The target was a PD-(D/E)XK nuclease family transposase from Lachnospiraceae, possibly a single domain of it.

Target sequence: MKQPLIPLTQLNLTNRFLFDEVMDDAQTHQDVLSIILGRDIPLLEQNDSEKEHRVSPLARSVRMDVFAIDEKDTAYNTEMQPKKRNDLQKRSRYYQSLMDTSLLEPGITDYNLLKDSYIILIMTSDLLGLEKYVYTFRAQCQEAQEYLLEDGATRIFLNTKGKNRNEVSEELVDFLRYVENSTDEIVASIESERNVFIGYINGCVRFGQTSKSG

Starting minibinder sequence: MTEKEKKEKIEKLEKKIERALKRIESLEKEVKKYKGKDDKKYHKLLIFLLLAELRLKVLINDLAEVEK

Here is the predicted structure of the unmutated complex.
Amino acid sequence: MKQPLIPLTQLNLTNRFLFDEVMDDAQTHQDVLSIILGRDIPLLEQNDSEKEHRVSPLARSVRMDVFAIDEKDTAYNTEMQPKKRNDLQKRSRYYQSLMDTSLLEPGITDYNLLKDSYIILIMTSDLLGLEKYVYTFRAQCQEAQEYLLEDGATRIFLNTKGKNRNEVSEELVDFLRYVENSTDEIVASIESERNVFIGYINGCVRFGQTSKSG
Amino acid sequence: MTEKEKKEKIEKLEKKIERALKRIESLEKEVKKYKGKDDKKYHKLLIFLLLAELRLKVLINDLAEVEK
């Protein structure tokens, strides 16, 4: 089998232009967020133009290329970070402040109008070196560590090199594996998993729950 | 959760699953259409298909959880 004319590293999701192009598809963007968060993330379907008008031009101009708002008015910024860097923690803080200032109108006195938010970095290196697929950060009270600040801000650092498969969804592991490797081996693995997956779907449809609604 | 709320949640999830299955079917047709004709579009469509299938699994897991 001949290799494609384009280098395989430019054809996987670590390629920034491919990642941005893939995430520009609204349904695929919803798929990725749902996989990452392990639950359905229904991006705004009703009055999509109204939700798009809520997005500040500043947020778009600062290269928050992959930005979305869901039906609960939660904001998501997703970034592909294929190179190991030592400034990503502070970079994520900077992006949080850019998002917050762009999404809250000047002169607002009720800060409960600030949207809940997710800053998601997909990394091909391990932020903490603990071999976890996911590191989730929310502000916590030092003196009473059971209490979160609950300011609505969550930062998530994903790690394609994680090893704790039993602590995360299989879907997330498959996604992160594909992020780093879209070779013929991955395509063949997708086809094999699709056959098993189709069998599972047929089982769910035939289980009787969906036939009652028919 | 009440029996009524559970039934409504199941119905909403079943509709989402139905739409996801139709989208997967459409993507499979697009993949076949461009195989061997446009390598970049074919590759991008495979990515869409993979991610749609993974989201379908997420929806099926959600449905299974509600039905407990």

All structures and binding effects here were predicted from computer models, not measured.

## Candidate 1: L21H

It seemed that L21H left the predicted affinity far lower than that of the starting design. L21, in the binder's first helix, had rested against target I201, whereas the histidine variant could not be reliably placed on the target. A polar ring was probably a poor substitute for leucine at this hydrophobic contact, and the mutation was dropped.

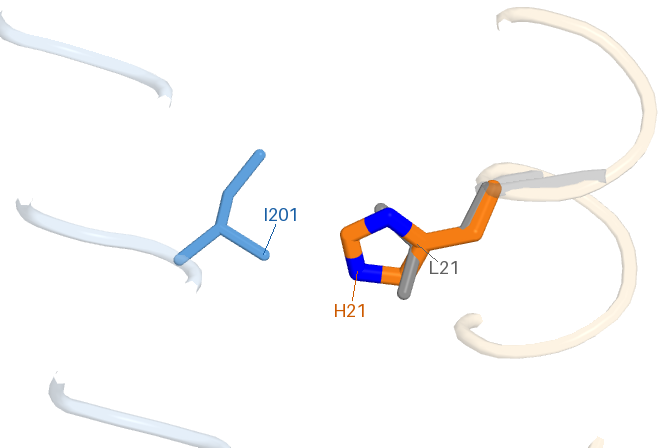
L21H near target I201, with the variant overlaid on the earlier pose, the old side chain in gray, the new one in orange and target residues in blue. These views use one predicted model apiece and draw its polar contacts as dashes; some don't hold up in repeat predictions, and the text doesn't count them.

## Candidate 2: K44N

The K44N variant was predicted to be a much weaker binder than the current lead, still the starting design. K44, in the binder's second helix, had formed a salt bridge with target E21. Asparagine is shorter and uncharged, so it could not replace that pairing, which may explain why no dependable binding mode emerged. K44 stayed.

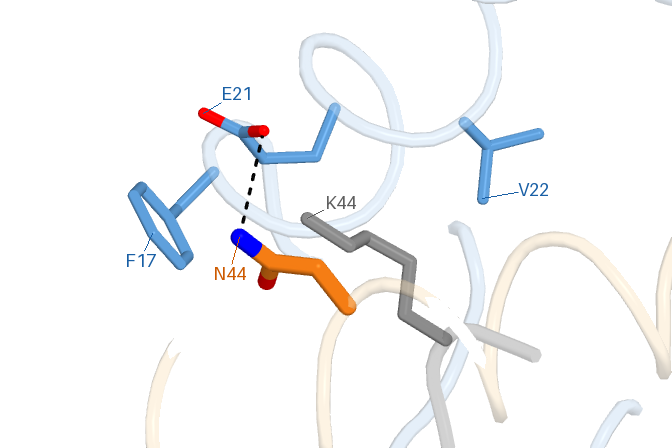
K44N with target F17, E21 and V22.

## Candidate 3: L50W

The binder was altered by L50W, and its modelled grip stayed about as it was. Tryptophan lay against target Y178 and I190, just as leucine had, and binder H43 picked up a contact with target T183. This patch beside the second helix apparently had room for a large aromatic group without rewarding the extra bulk. The mutation was not kept.

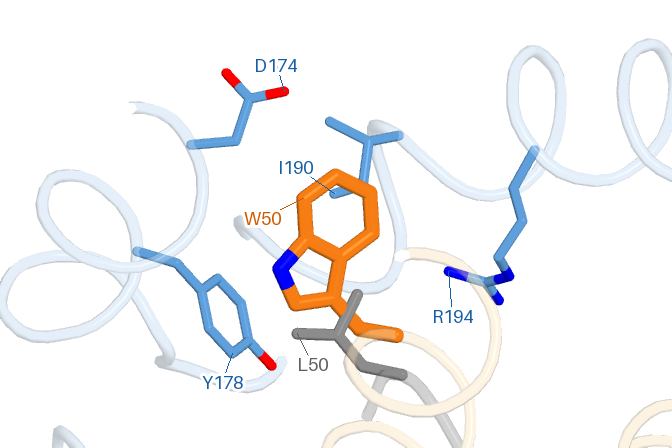
L50W with target D174, Y178, I190 and R194.

## Candidate 4: F48M

The computed binding verdict on F48M was an improvement. In the second helix, phenylalanine had contacted target V22, D25 and T28; methionine kept D25 and T28 but let go of V22. The contacts alone did not explain the gain, though a slim, flexible side chain may have fitted this partly polar surface better than a rigid ring. This candidate became the current lead.

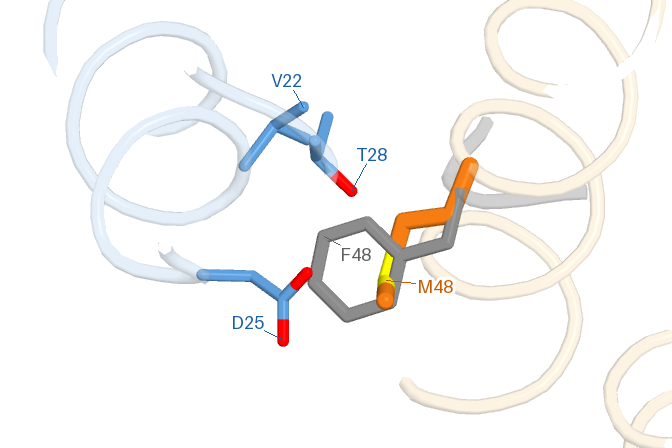
F48M with target V22, D25 and T28.

## Candidate 5: E53P

Relative to the current lead, E53P was predicted to be highly detrimental to binding. Binder E53 had leaned on target R194 and formed a salt bridge with it, and the variant had no convincing pose. Proline both removed the charge and took away a backbone hydrogen-bond donor in the middle of the second helix. Either could have been responsible, and E53 was retained.

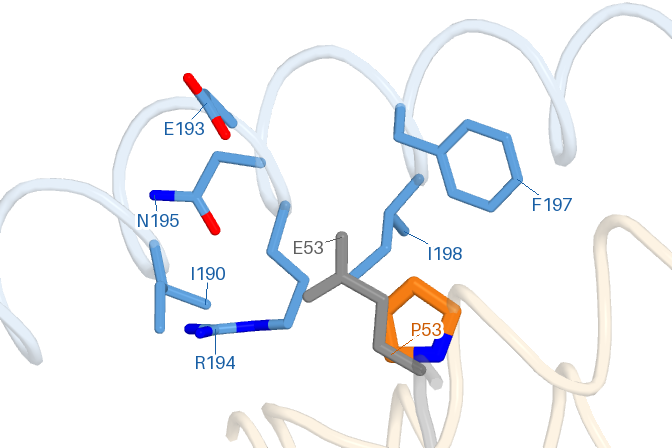
E53P with target I190, E193, R194, N195, F197 and I198.

## Candidate 6: E18K/L21K/M48F/D62I

E18K/L21K/M48F/D62I appeared to leave the computed affinity far lower, with no trustworthy placement on the target. In the current lead, binder E18 had only grazed target K212, L21 had brushed target I198 and N202, and D62 had skimmed target G38, R39 and D40. M48F reversed the earlier gain beside target D25 and T28, while L21K again put a polar residue in place of the leucine. Both were plausible contributors, but the four effects could not be separated. None was kept.

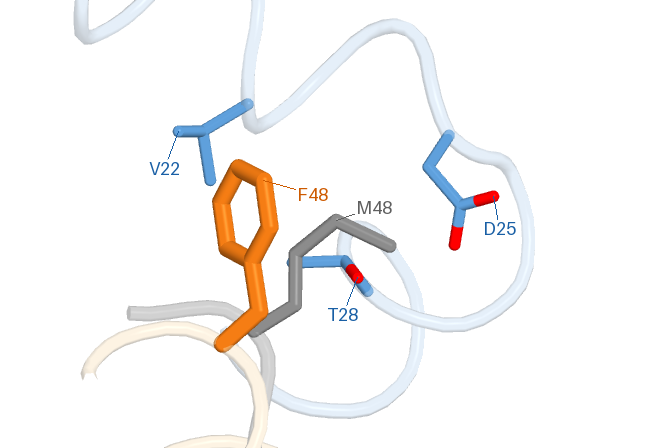
M48F near target V22, D25 and T28, with the variant overlaid on the earlier pose.

## Candidate 7: H43Q/M48F/L51P/N61Q

The H43Q/M48F/L51P/N61Q variant was modelled as a far weaker binder than the current lead. All four mutations lay in the second helix. H43 had touched target L8 and T9 and hydrogen-bonded to the backbone of target L11, whereas glutamine merely rested on L11. F48 traded target D25 for V22 while keeping T28, and Q61 preserved the hydrogen bond to target E171.

L51 had sat against target V32 and F175, but proline reached only V32. Lost hydrophobic packing and a strained helix made L51P a natural suspect, although it was not tested alone. The set was discarded.

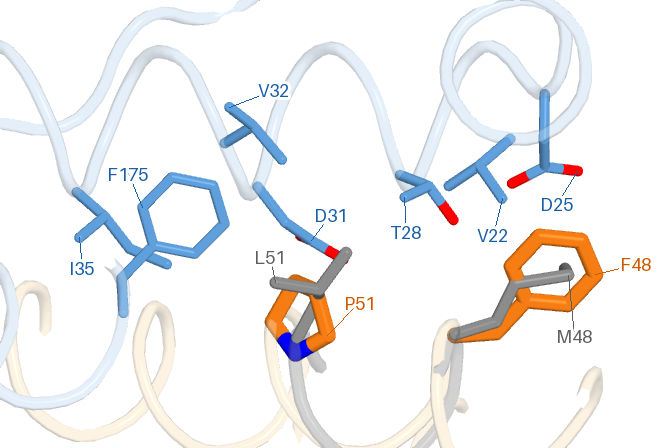
L51P and M48F with target V22, D25, T28, D31, V32, I35 and F175.

## Candidate 8: L54A

With L54A, the binder's predicted hold on the target loosened. Leucine had reached from the second helix to target I35, E171, D174 and F175, while alanine touched only I35. A new salt bridge between binder K40 and target E21 did not make up the difference. Alanine suits a helix well, so the likelier cost was the space left unfilled. L54 stayed.

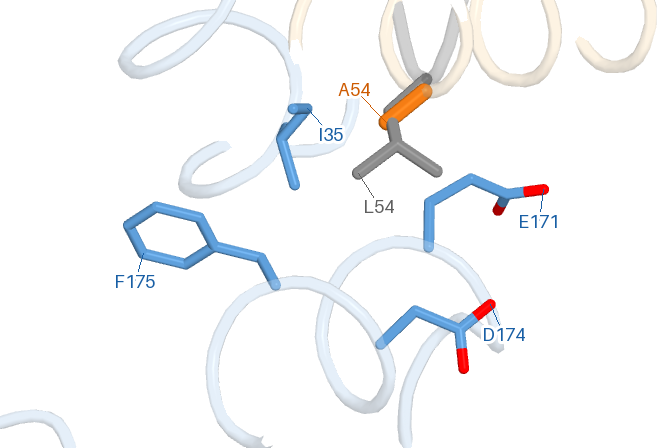
L54A with target I35, E171, D174 and F175.

## Candidate 9: K57R

For K57R, the verdict was improved predicted binding. Like lysine, arginine lay along target E171 and F197, but it also formed a salt bridge with target D174. Its longer reach and broad charged tip probably suited this acidic stretch of helix.

Elsewhere, binder I24 met target I198, binder Y42 met target D184, and binder H43 hydrogen-bonded to the backbone of target L8, while binder I47 lost target Y178. The current lead now carried F48M/K57R.

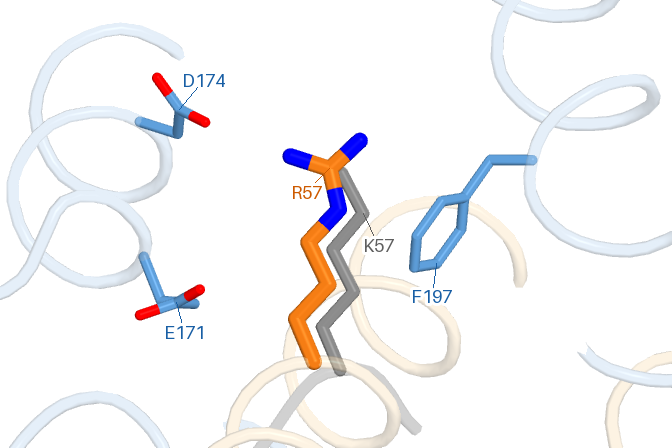
K57R with target E171, D174 and F197.

## Candidate 10: E14F/R23M/L49F/R57I

E14F/R23M/L49F/R57I was judged likely to be very harmful to binding, and the model found no reliable pose. Binder E14 had made no lasting target contact, and L49 had rested on target R194. R23, in the first helix, had formed salt bridges with target D25 and D31, hydrogen-bonded to T28 and touched Q27. R57 had paired with target D174.

Replacing both arginines with hydrophobic residues would have deprived separate acidic patches of their partners. That was a reasonable explanation, though no single mutation was isolated. The current lead stood.

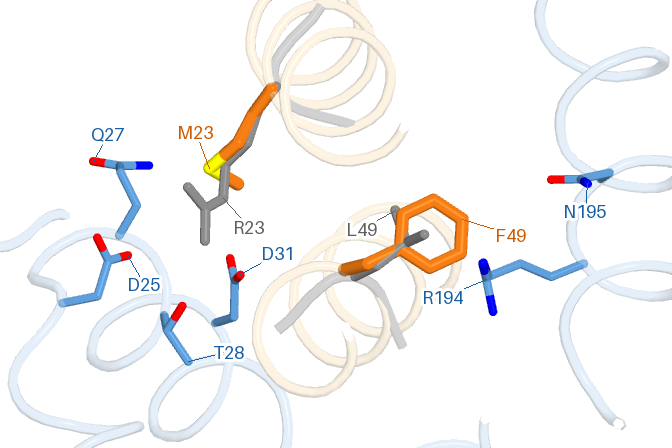
R23M and L49F near target D25, Q27, T28, D31, R194 and N195, with the variant overlaid on the earlier pose.

## Candidate 11: K44N/I47W/L54R/V58H

It seemed that K44N/I47W/L54R/V58H left the modelled affinity much lower, again without a credible pose. K44N removed the salt bridge to target E21 and had already been very damaging alone, so little could be concluded about the others.

Binder I47 had nestled among target L13, L18, V22 and S182, where tryptophan may have been too large. L54 had contacted target I35, D174, F175 and Y178, and V58 had contacted target I35, R39 and E171. Arginine and histidine brought polar groups to those partly hydrophobic sites. All four mutations were dropped.

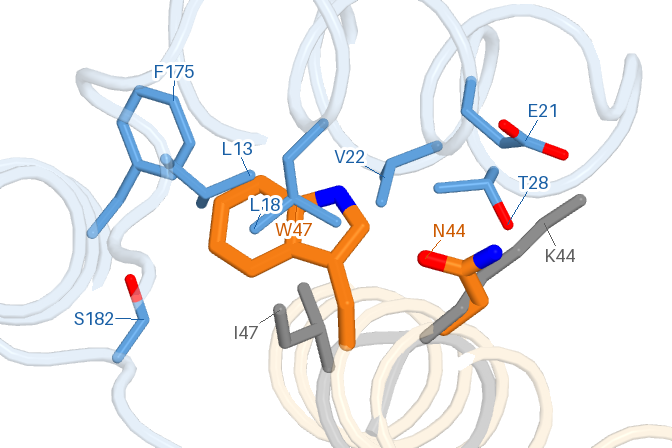
I47W and K44N near target L13, L18, E21, V22, T28, F175 and S182, with the variant overlaid on the earlier pose.

## Candidate 12: H43K

The H43K variant was predicted to bind more weakly than the current lead. Histidine had hydrogen-bonded to the backbone of target L8, S182 and D184 and lain against T183 and D184. Lysine instead bonded to the backbone of target L11 and S182 and formed a salt bridge with D184.

Binder I24, Y42 and L46 also lost their contacts with target I198, D184 and A188, respectively. In this setting, the new charge pair apparently did not repay the lost packing, and the candidate was set aside.

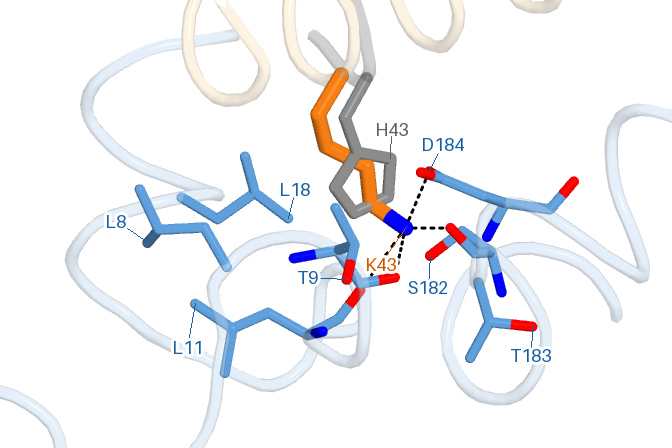
H43K with target L8, T9, L11, L18, S182, T183 and D184.

## Candidate 13: K40Y/H43K/L49K/L50F

The binder was altered by K40Y/H43K/L49K/L50F, and its predicted grip tightened. Near the start of the second helix, K40 had touched target L8 and paired with E21; tyrosine gave up the salt bridge and spread across target L8, L11 and L18. K43 hydrogen-bonded to the backbone of target T9, L11 and S182. Position 49 switched from leucine against target R194 to lysine paired with target E191. F50 kept leucine's contacts with target Y178, V187 and I190 and added I186.

Binder D39 gained target L8 and binder I47 regained target Y178, while binder L21, I24 and Y42 lost target I201, I198 and D184, respectively. Broader hydrophobic coverage and the new charge pair may have helped, but no mutation could take individual credit. Since H43K alone had been unfavorable, its neighbors either changed its effect or outweighed it. All four were carried into the current lead.

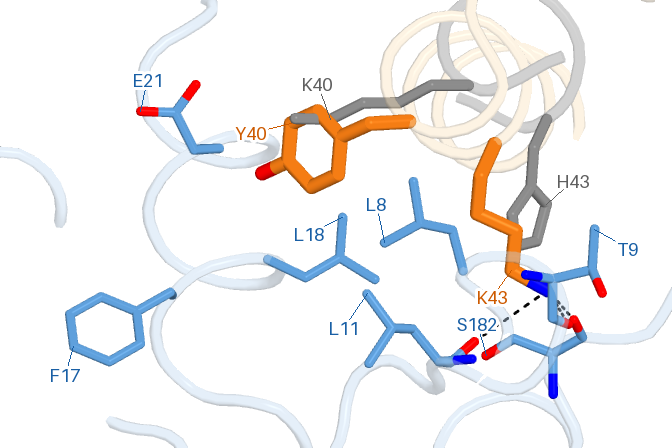
H43K and K40Y with target L8, T9, L11, F17, L18, E21 and S182.

## Candidate 14: K16S/I47S/K49L/A52V

The computed verdict on K16S/I47S/K49L/A52V was greatly worsened binding. Binder K16 and K49 had formed salt bridges with target D40 and E191, respectively. I47 had filled the patch of target L13, L18, V22 and Y178, and A52 had lightly touched target D31.

In the variant, the pose shifted and none of the four new residues held a consistent contact. Binder D39 also lost target L8, and binder Y40 lost target L11 and L18. Removing a hydrophobic anchor together with the charge pairs probably unseated the binder, and the set was not kept.

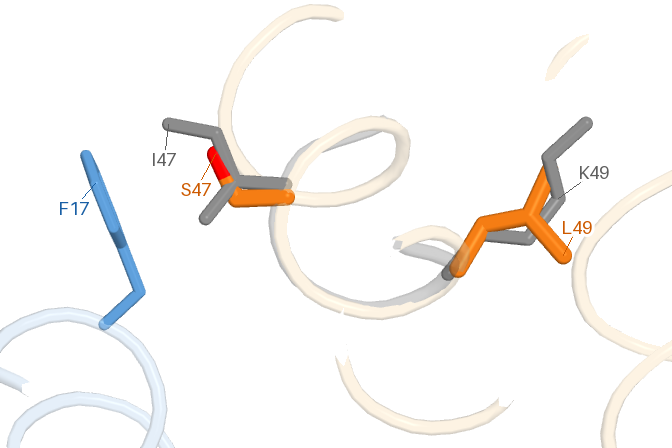
I47S and K49L with target F17, the old binder overlaid on the new pose.

## Candidate 15: I60E

I60E was predicted to be roughly neutral for binding. Isoleucine, late in the second helix, had rested on target F197 and I201, whereas glutamate only brushed F197. That this cost so little suggested a peripheral contact, where a charged group could turn toward water. I60 was retained.

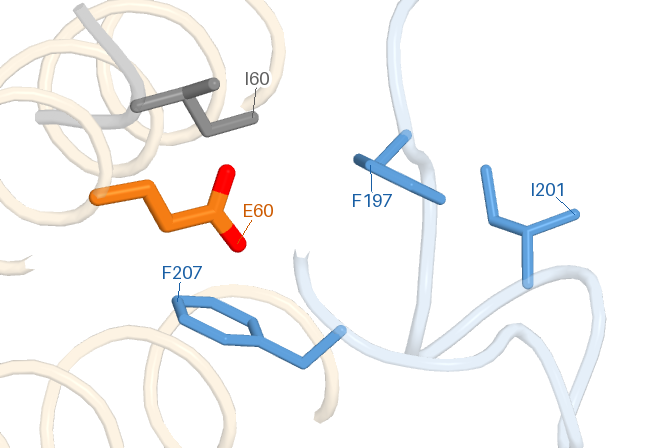
I60E with target F197, I201 and F207.

## Final design

The best design was candidate 13, carrying K40Y/H43K/F48M/L49K/L50F/K57R. It was predicted to bind far better than the starting design, with a confidently modelled interface.

Final sequence: MTEKEKKEKIEKLEKKIERALKRIESLEKEVKKYKGKDDYKYKKLLIMKFLAELRLRVLINDLAEVEK

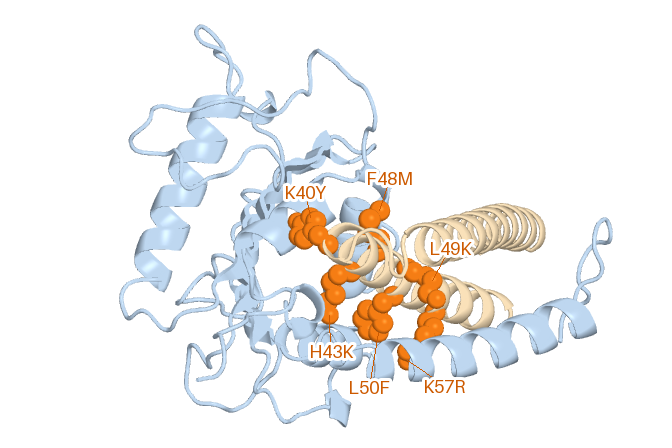
The final complex, with the target in pale blue, the binder in pale orange and side chains that differ from the start as orange spheres.

## What the target wanted

The predictions favored a continuous hydrophobic face on the binder's second helix. I47 sat against target L13, L18, V22 and Y178, L51 against target V32 and F175, and L54 against target I35 and F175. Methionine was preferred over phenylalanine at binder position 48, position 50 accepted leucine or an aromatic ring, and position 60 was forgiving. In the first helix, leucine was preferred at position 21.

Around that face, the predictions favored complementary charges, mostly positive. Binder K44 paired with target E21, and R57 with target E170, E171, D174 and E193. Binder K16, R23 and R55 served the acidic group of target D25, D31 and D40, while binder E53 paired with target R194. Binder Y40, K43, K49 and F50 were supported only as a set.

The models argued against prolines within the second helix, shrinking its central hydrophobic side chains, placing polar residues at binder position 21, and stripping away the lysines and arginines that faced the target's acidic patches.